The surface this binder covers is a mixed one. A helix offers a leucine among acidic residues, a neighboring strand offers an arginine and a valine, and a loop holds a tryptophan close to two prolines and a cysteine. It belongs to a putative redox protein, a regulator of disulfide bond formation, from Desulfomonile tiedjei; the sequence may be one domain of it. The binder is a nanobody.

Target sequence: MDKAGLTALKPKRVIDARWTPCPGPLLEAKDGIGHLKEGDVLEIRSHDPGAPGDISAWARKTGHEFLGFITSQGCDRIFIRKKNHL

Starting nanobody: QVQLQESGGGTVQPGGSLKLSCSAAPEISSNIAYAGWFRQAPGQEREFVAGIHVKLDFIYYADSVKGRFTISRDNAMNAVYLQMNSVKAEDTAVYYCAARVRLPLDEYGVSPPYWGQGTQVTVSS

Here is the predicted structure of the unmutated complex.
Amino acid sequence: MDKAGLTALKPKRVIDARWTPCPGPLLEAKDGIGHLKEGDVLEIRSHDPGAPGDISAWARKTGHEFLGFITSQGCDRIFIRKKNHL
Amino acid sequence: QVQLQESGGGTVQPGGSLKLSCSAAPEISSNIAYAGWFRQAPGQEREFVAGIHVKLDFIYYADSVKGRFTISRDNAMNAVYLQMNSVKAEDTAVYYCAARVRLPLDEYGVSPPYWGQGTQVTVSS
């Protein structure tokens, strides 16, 4: 998804994980996605440069959709869509 | 606003021990998803010390405190602790407790962290 598409998203949940280093942002993604319904979007905010890659790999392995990330206002905004695992 | 209170700060000699506590207000304690300790020395940025993710039962530390500090919690998350052992002069700082609280299942929005007011730890040289 391009930057314009990502900016237009309306996340069901936004978790500010900028206050924690790795693996904090990934842990927050695992916790947050479990509380969402299929199609809901989770946004994780992070300063850790490893977080987009870690979250992308986790989403692929667990069957969630990694939509992308954008760098804005000194942080990464990482977007995942909840998918049912089947 | 502030729903976390640190306690247990004070003066300690190098090589000594001190235990910090962070008590959570009742309205947030049952919903804490992640809690941690941070510190800030004069003229420095706030730095991460230790964290615990409650649901995943995952604990991690900054490299500078590994083997010396231990984060723990009570089972109901009414309190989070930081046991500081083998303290050094560089451990002198204001220590802050922080926690992210989970929103109710059908509510959506931002899930920000809460911060305590801080407690001073001074390692006397």

All structures and effects here are computed by a structure prediction model; none is measured.

In the starting model, the nanobody's Y34, F38, A98, P113 and W115 gather around target W19. Its R100 forms salt bridges with target E28 and D31, and its R102 forms one with D31. The backbones of G109 and S111 pair with that of target V14. Each mutant is built on the reference, the best design so far, and its swaps are kept only if it becomes the new reference.

## Trial 1: Y108P

Problem: Y108, in CDR3, packs on target K12 and touches nothing else. What happens if a proline replaces this large aromatic residue?

Solution: The swap is predicted to be tolerated, with affinity about unchanged. P108 only grazes K12. Since Y108 had a single partner, there was probably little to lose. The reference stays as it was.

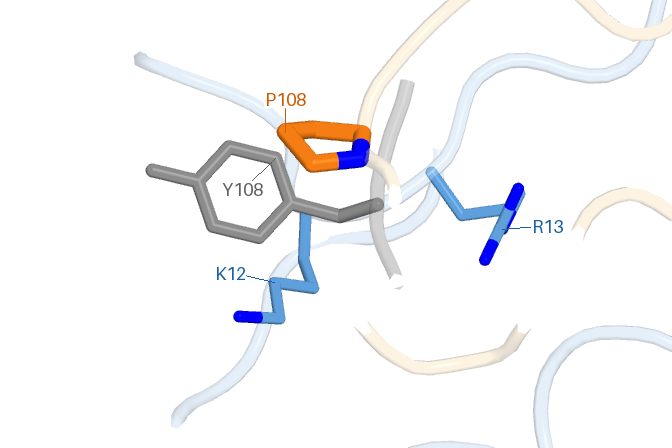
Close-up of Y108P near target residues K12 and R13, with the old side chain in gray, the new one in orange and the target in blue. In every panel, a dashed line is a polar contact in that particular model; the text goes by what most predictions agree on, which may be fewer bonds.

## Trial 2: H53A/K55N/L103E

Problem: In CDR2, H53 packs on target L27 and D31, while K55 lies loosely near D31 and H35. In CDR3, L103 packs on R13. Can all three change at once?

Solution: This mutant is expected to be a much weaker binder. The model finds no placement it trusts, so there are no new contacts to read. Losing the histidine's aromatic ring over L27 may contribute, but three swaps came together and none can be singled out.

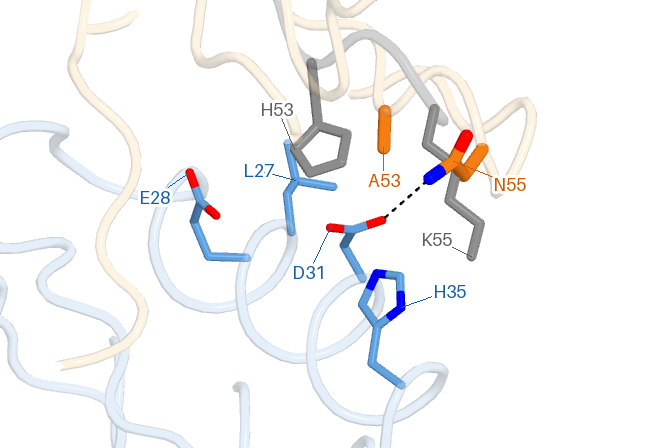
Close-up of H53A and K55N near target residues L27, E28, D31 and H35.

## Trial 3: K55Y/L103D/Y108A

Problem: The same reference now takes a tyrosine at 55, an aspartate at 103 and an alanine at 108. The old residues touched D31 and H35 (lightly), R13, and K12. Does the interface hold?

Solution: Predicted affinity is essentially the same. Y55 still brushes D31, but D103 and A108 hold no lasting contact. P104 and E107 also lose their backbone H-bonds to R13, and L105 leaves H35. The contacts don't explain why so much can go at so little predicted cost.

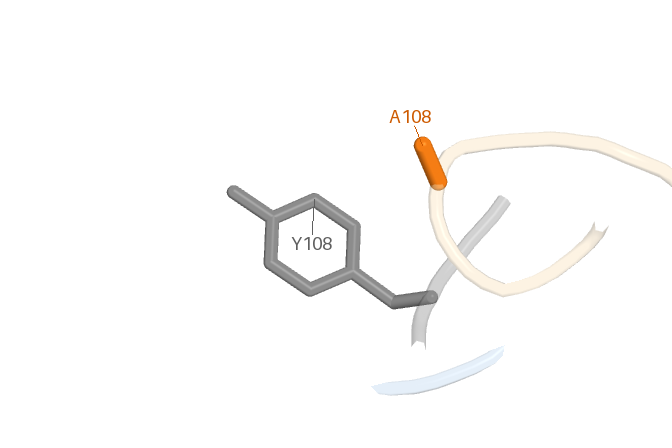
Close-up of Y108A, with the old binder laid onto the new pose; no target residue is close enough to be drawn.

## Trial 4: A98I/R100E/R102H

Problem: A98 packs on target W19. R100 packs on I15 and E28 and forms salt bridges with E28 and D31. R102 forms a salt bridge with D31 and an H-bond to H35. What if the first grows, the second reverses its charge and the third becomes histidine?

Solution: The combination is predicted to be severely damaging, and the modelled complex is too uncertain to yield contacts. A likely factor is charge: E100 would bring a negative group toward two target acids. The separate shares of the three swaps remain unknown.

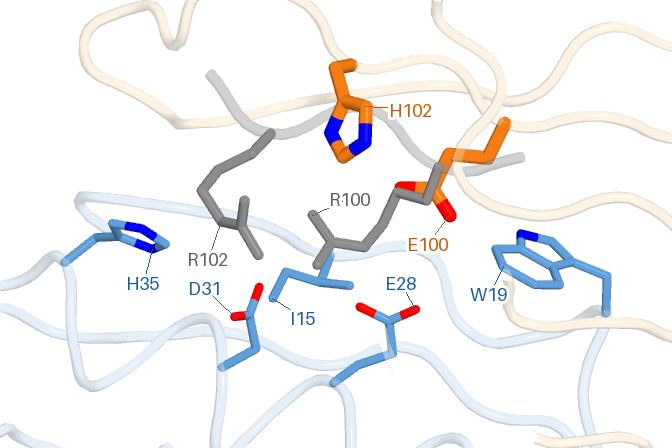
Close-up of R100E and R102H near target residues I15, W19, E28, D31 and H35.

## Trial 5: L56E/L103D/V110L

Problem: L56 packs on target L27 and K30, L103 on R13, and V110 on V14. Two of these greasy side chains become acids, and the third becomes a slightly larger greasy one. Is that acceptable?

Solution: Predicted binding is far weaker, again without a pose firm enough to interpret. L103D was tolerated in the company of trial 3, so it need not be harmful by itself. Placing a charged glutamate where leucine met L27 is a plausible cause, though not an isolated one.

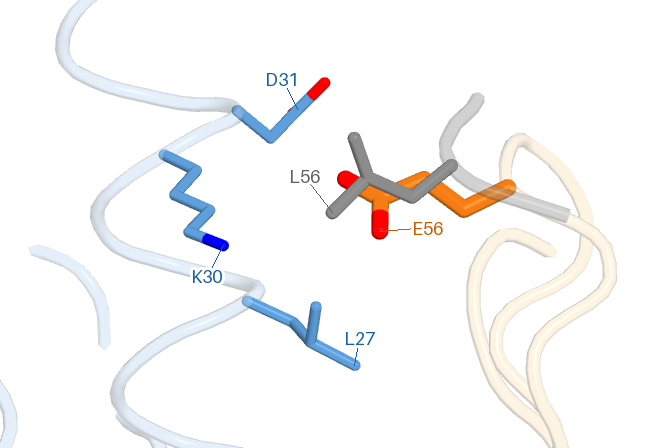
Close-up of L56E near target residues L27, K30 and D31.

## Trial 6: F58Y

Problem: F58, in CDR2, packs on target P23 and L27. Tyrosine keeps the ring and adds a hydroxyl. Does that matter?

Solution: Hardly at all: the swap is predicted to be tolerated. Y58 packs on the same two residues, probably because the aromatic ring is still there. The reference does not change.

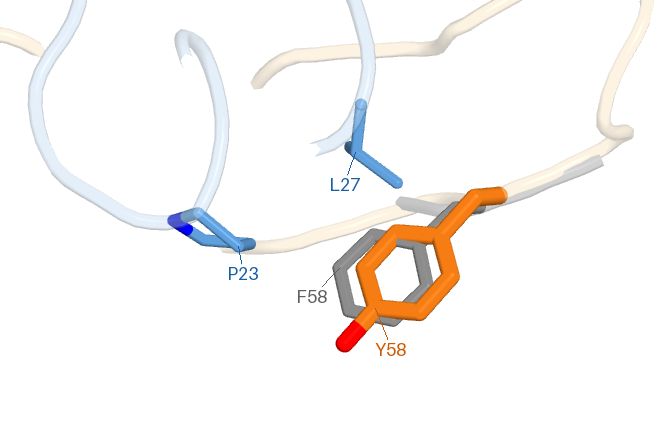
Close-up of F58Y near target residues P23 and L27.

## Trial 7: H53Q

Problem: H53 returns, this time alone. It packs on target L27 and D31. Can glutamine, polar but not aromatic, take its place?

Solution: The mutant is computed to be highly unfavorable, and its predicted pose cannot be relied on. With no other swap involved, the effect belongs to position 53. The missing aromatic ring is the likely reason, which also fits the alanine mutant of trial 2.

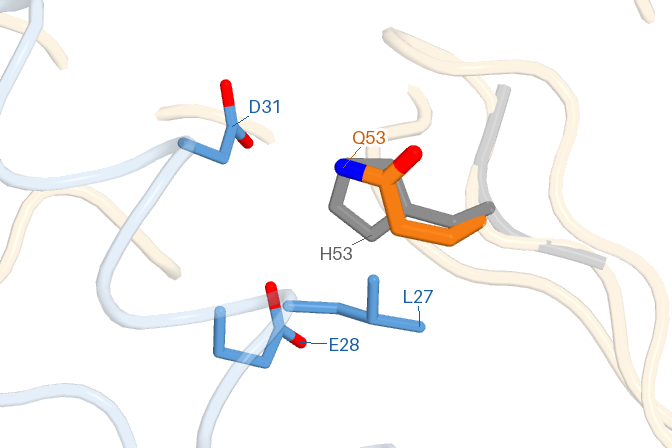
Close-up of H53Q, laid onto the earlier design's pose, near target residues L27, E28 and D31.

## Trial 8: Y34S

Problem: Y34, in CDR1, packs on target W19, T20 and E28. Serine is much smaller and has no ring. What becomes of this corner?

Solution: Predicted binding is much stronger, and Y34S enters the reference. S34 still packs on W19 and now forms an H-bond to E28. Nearby, R100 comes to pack on W19, and the S111 backbone pairs with that of D16 as well. The smaller side chain probably lets the two surfaces settle closer.

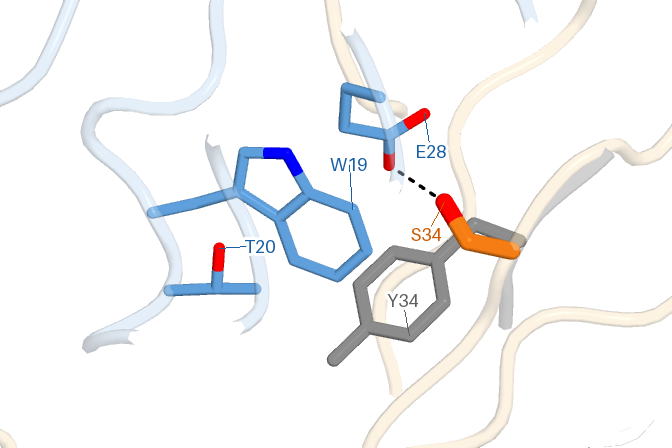
Close-up of Y34S near target residues W19, T20 and E28.

## Trial 9: V110E

Problem: In the reference with Y34S, V110 packs on target V14. Acidic D16 and basic R18 and R45 are also in the area. How does a glutamate fare?

Solution: Predicted affinity is about level. E110 keeps V14 and forms salt bridges with R18 and R45, but it also sits close to D16, and S111 loses its backbone H-bond with D16. Attraction and repulsion may roughly cancel. V110 stays in the reference.

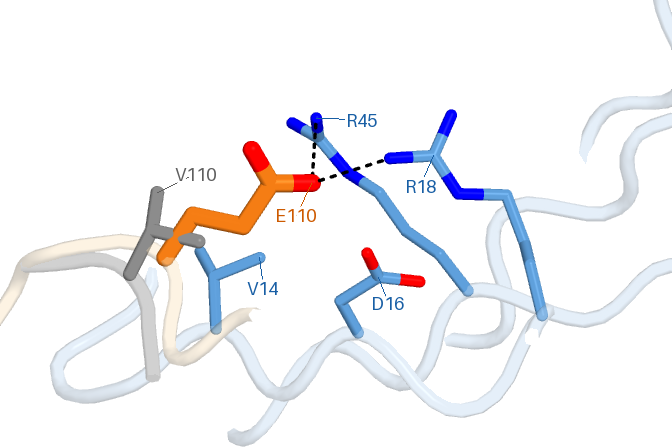
Close-up of V110E near target residues V14, D16, R18 and R45.

## Trial 10: P104N

Problem: P104 makes a backbone H-bond to target R13. Would asparagine serve as well?

Solution: This swap is predicted to be strongly damaging. N104 holds no stable contact, L105 leaves H35, and E107 loses its backbone H-bond to R13. Yet trial 3 lost these same contacts and was tolerated, so they do not explain the size of the drop.

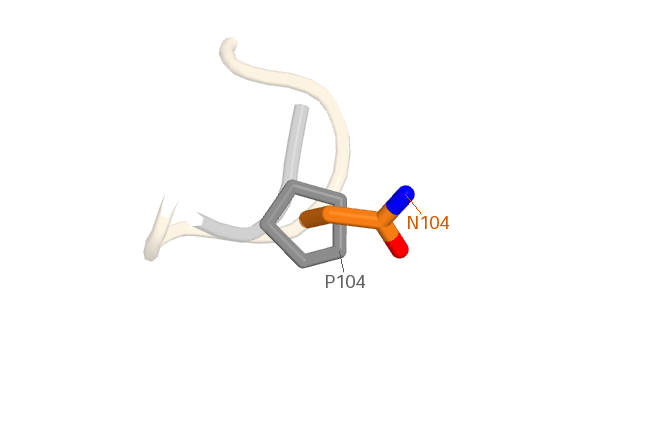
Close-up of P104N; no target residue is close enough to be drawn.

## Trial 11: Y60N

Problem: Y60 packs on target P21, P23, G24 and L27. What if this broad aromatic residue becomes a small polar asparagine?

Solution: The mutant is expected to be a far weaker binder. N60 makes only slight contact with C22 and P23. The likely reason is size: asparagine cannot cover the greasy patch that tyrosine did.

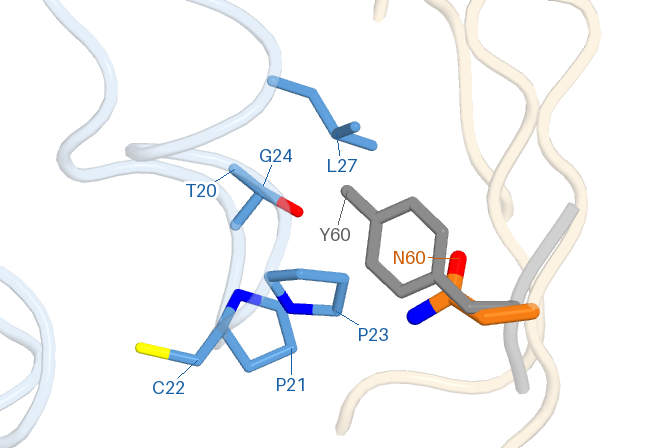
Close-up of Y60N near target residues T20, P21, C22, P23, G24 and L27.

## Trial 12: Y60N/S111D/P113I

Problem: Y60N is tried again with two companions. S111 pairs its backbone with target V14 and D16 and packs on I15; P113 packs on D16 and W19. Do the added swaps change the answer?

Solution: They do. Predicted affinity is higher, and all three swaps join Y34S in the reference. N60 still touches little, but D111 forms a salt bridge with R13, and I113 keeps D16 and W19. The opposite charges of D111 and R13 may help offset the lost tyrosine, though the shares of S111D and P113I are not separated.

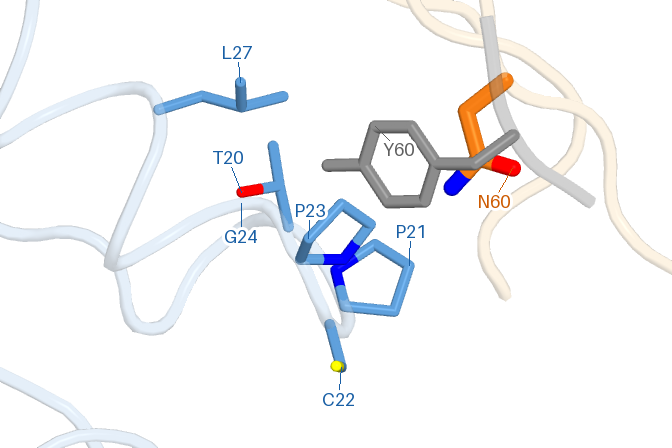
Close-up of Y60N, made together with S111D and P113I, near target residues T20, P21, C22, P23, G24 and L27.

## Trial 13: P104L/V110I/I113A

Problem: P104 has its backbone H-bond to target R13, V110 packs on V14, and the new I113 packs on D16 and W19. Can all three be exchanged for other nonpolar residues?

Solution: The change is computed to be very unfavorable. L104 keeps the H-bond and I110 keeps V14, while A113 loses its contacts altogether. Alanine is probably too small to reach W19, but the swaps came together, so this stays a suspicion.

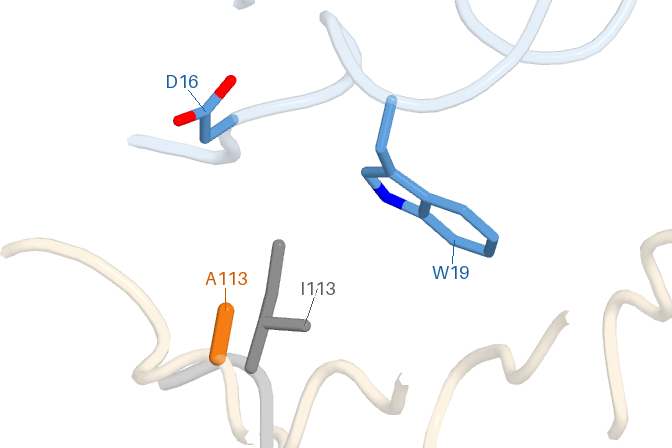
Close-up of I113A near target residues D16 and W19.

## Trial 14: F58A

Problem: Tyrosine was tolerated at 58. Is the ring needed at all, given that F58 packs on target P23 and L27?

Solution: Apparently not, as alanine is also predicted to be tolerated. A58 gives up P23 but still packs on L27, and that remaining nonpolar contact may be enough. F58 remains in the reference.

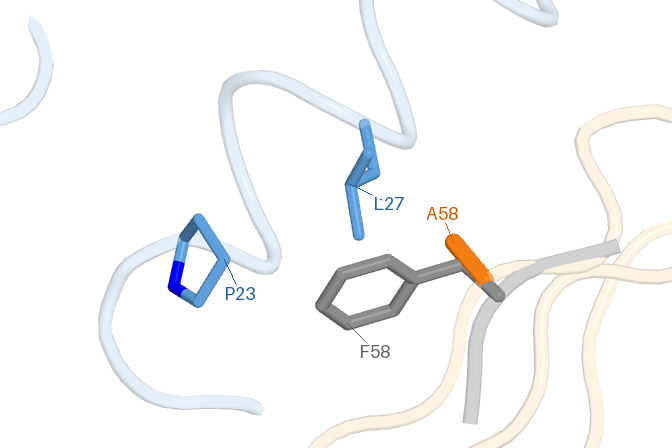
Close-up of F58A near target residues P23 and L27.

## Trial 15: I113D

Problem: I113 packs on target D16 and W19. What does an aspartate do there?

Solution: Predicted binding is much weaker. D113 sits close to D16 with the same negative charge, and S34 and A98 both lose W19. Repulsion, together with the loss of a greasy side chain, is the probable cause.

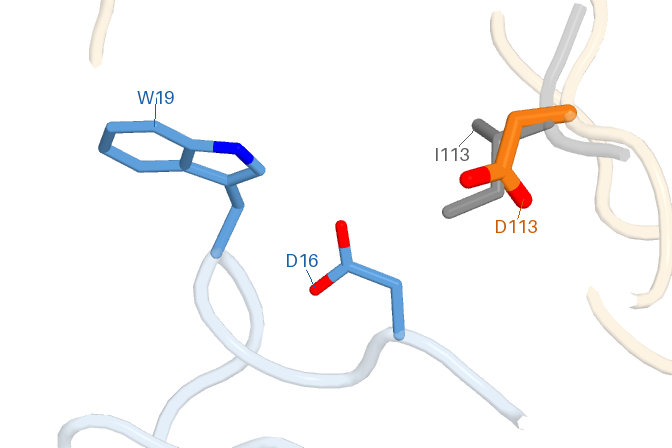
Close-up of I113D near target residues D16 and W19.

## Trial 16: V110E

Problem: V110E made little difference in trial 9. The reference now also has N60, D111 and I113, and V110 still packs on target V14. Is the answer the same?

Solution: Not this time: the mutant is expected to be a stronger binder, and E110 is carried forward. It packs on V14 and forms a salt bridge with R45, despite nearby D16. F48 and H53 gain W19, and H53 gains T20, while A98 loses W19 and R100 stops packing on E28. Attraction to R45 probably helps, but the contacts do not settle why the setting matters.

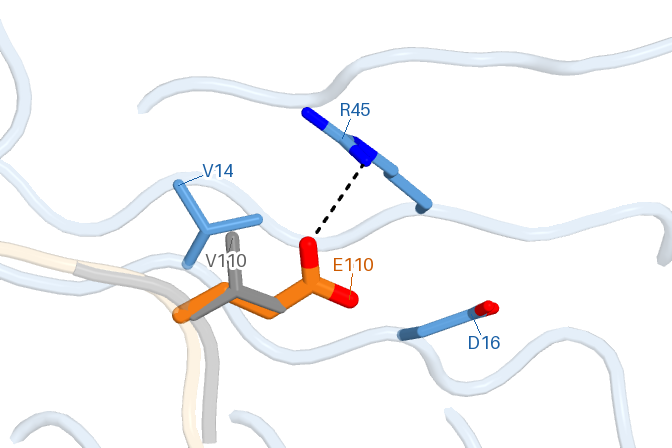
Close-up of V110E near target residues V14, D16 and R45.

## Trial 17: G51E/N60H/E110Y

Problem: G51 barely meets target W19, N60 makes an H-bond to the backbone of C22, and E110 has its salt bridge with R45. What follows if all three change?

Solution: Together they are predicted to be highly damaging. E51 lies near E28, acid against acid. H60 packs on P23, and Y110 replaces the salt bridge with an H-bond to R45. S34, F48 and H53 all lose W19, although A98 regains it and R100 picks up contacts with D16 and E28. Repulsion at E51 may contribute, but no swap is isolated.

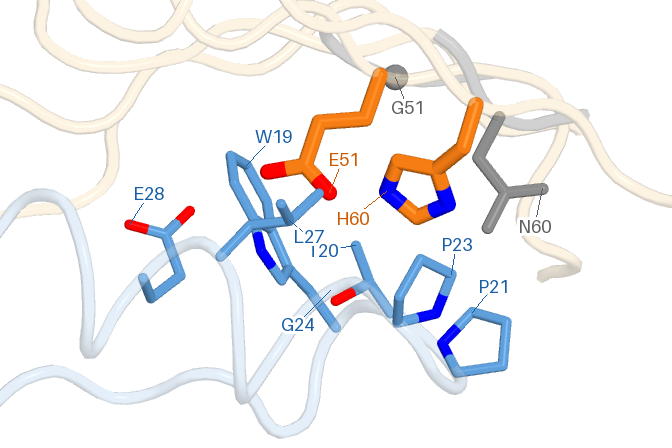
Close-up of G51E and N60H near target residues W19, T20, P21, P23, G24, L27 and E28.

## Trial 18: P104N

Problem: Asparagine at 104 is tested once more, now on the reference with E110. P104 still makes its backbone H-bond to target R13. Does the newer setting rescue the swap?

Solution: No, predicted affinity is lower, though the drop is smaller than in trial 10. N104 keeps the H-bond. F48 and H53 lose W19, and H53 loses T20, while A98 and I113 gain W19 and L103 gains a backbone H-bond to H35. With losses and gains so mixed, the contacts give no clear reason.

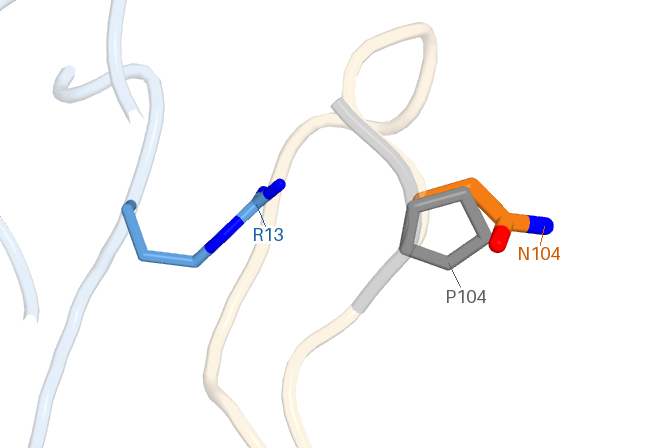
Close-up of P104N near target residue R13.

## The design that stands

The last reference is therefore the overall best. It carries Y34S, Y60N, V110E, S111D and P113I, and it is predicted to bind much more strongly than the start.

Final nanobody: QVQLQESGGGTVQPGGSLKLSCSAAPEISSNIASAGWFRQAPGQEREFVAGIHVKLDFINYADSVKGRFTISRDNAMNAVYLQMNSVKAEDTAVYYCAARVRLPLDEYGEDPIYWGQGTQVTVSS

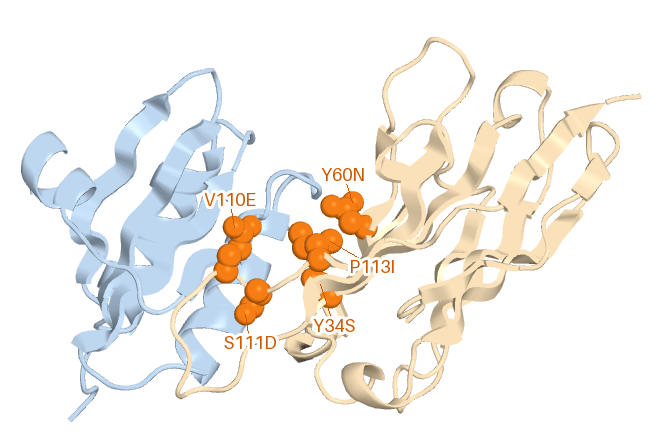
The whole final complex, with the target in pale blue, the binder in pale orange and the side chains that differ from the start as orange spheres.

## What this target wants from a binder

Around target W19 and E28, the predictions favor a small polar residue at 34 and histidine at 53, where neither glutamine alone nor alanine in company held up. Position 113 favors a sizeable greasy side chain against W19; aspartate fails there, and alanine failed in a group.

Facing the acids E28 and D31, the models favor keeping arginine at 100 and 102, and beside L27 they favor leucine at 56. These three were tested only in combinations, so the advice is tentative.

Near the target's arginines, acids can help. D111 pairs with R13 and E110 with R45, but the first was never tested alone and the second gained only in the later setting. Asparagine at 60 likewise depends on its company. Proline at 104 is favored over asparagine in both settings, for reasons the contacts leave open.

Positions 58 and 108 appear forgiving. What the predictions advise against is negative charge close to E28, D31 or D16 with no basic partner in reach, and loss of the greasy cover over W19.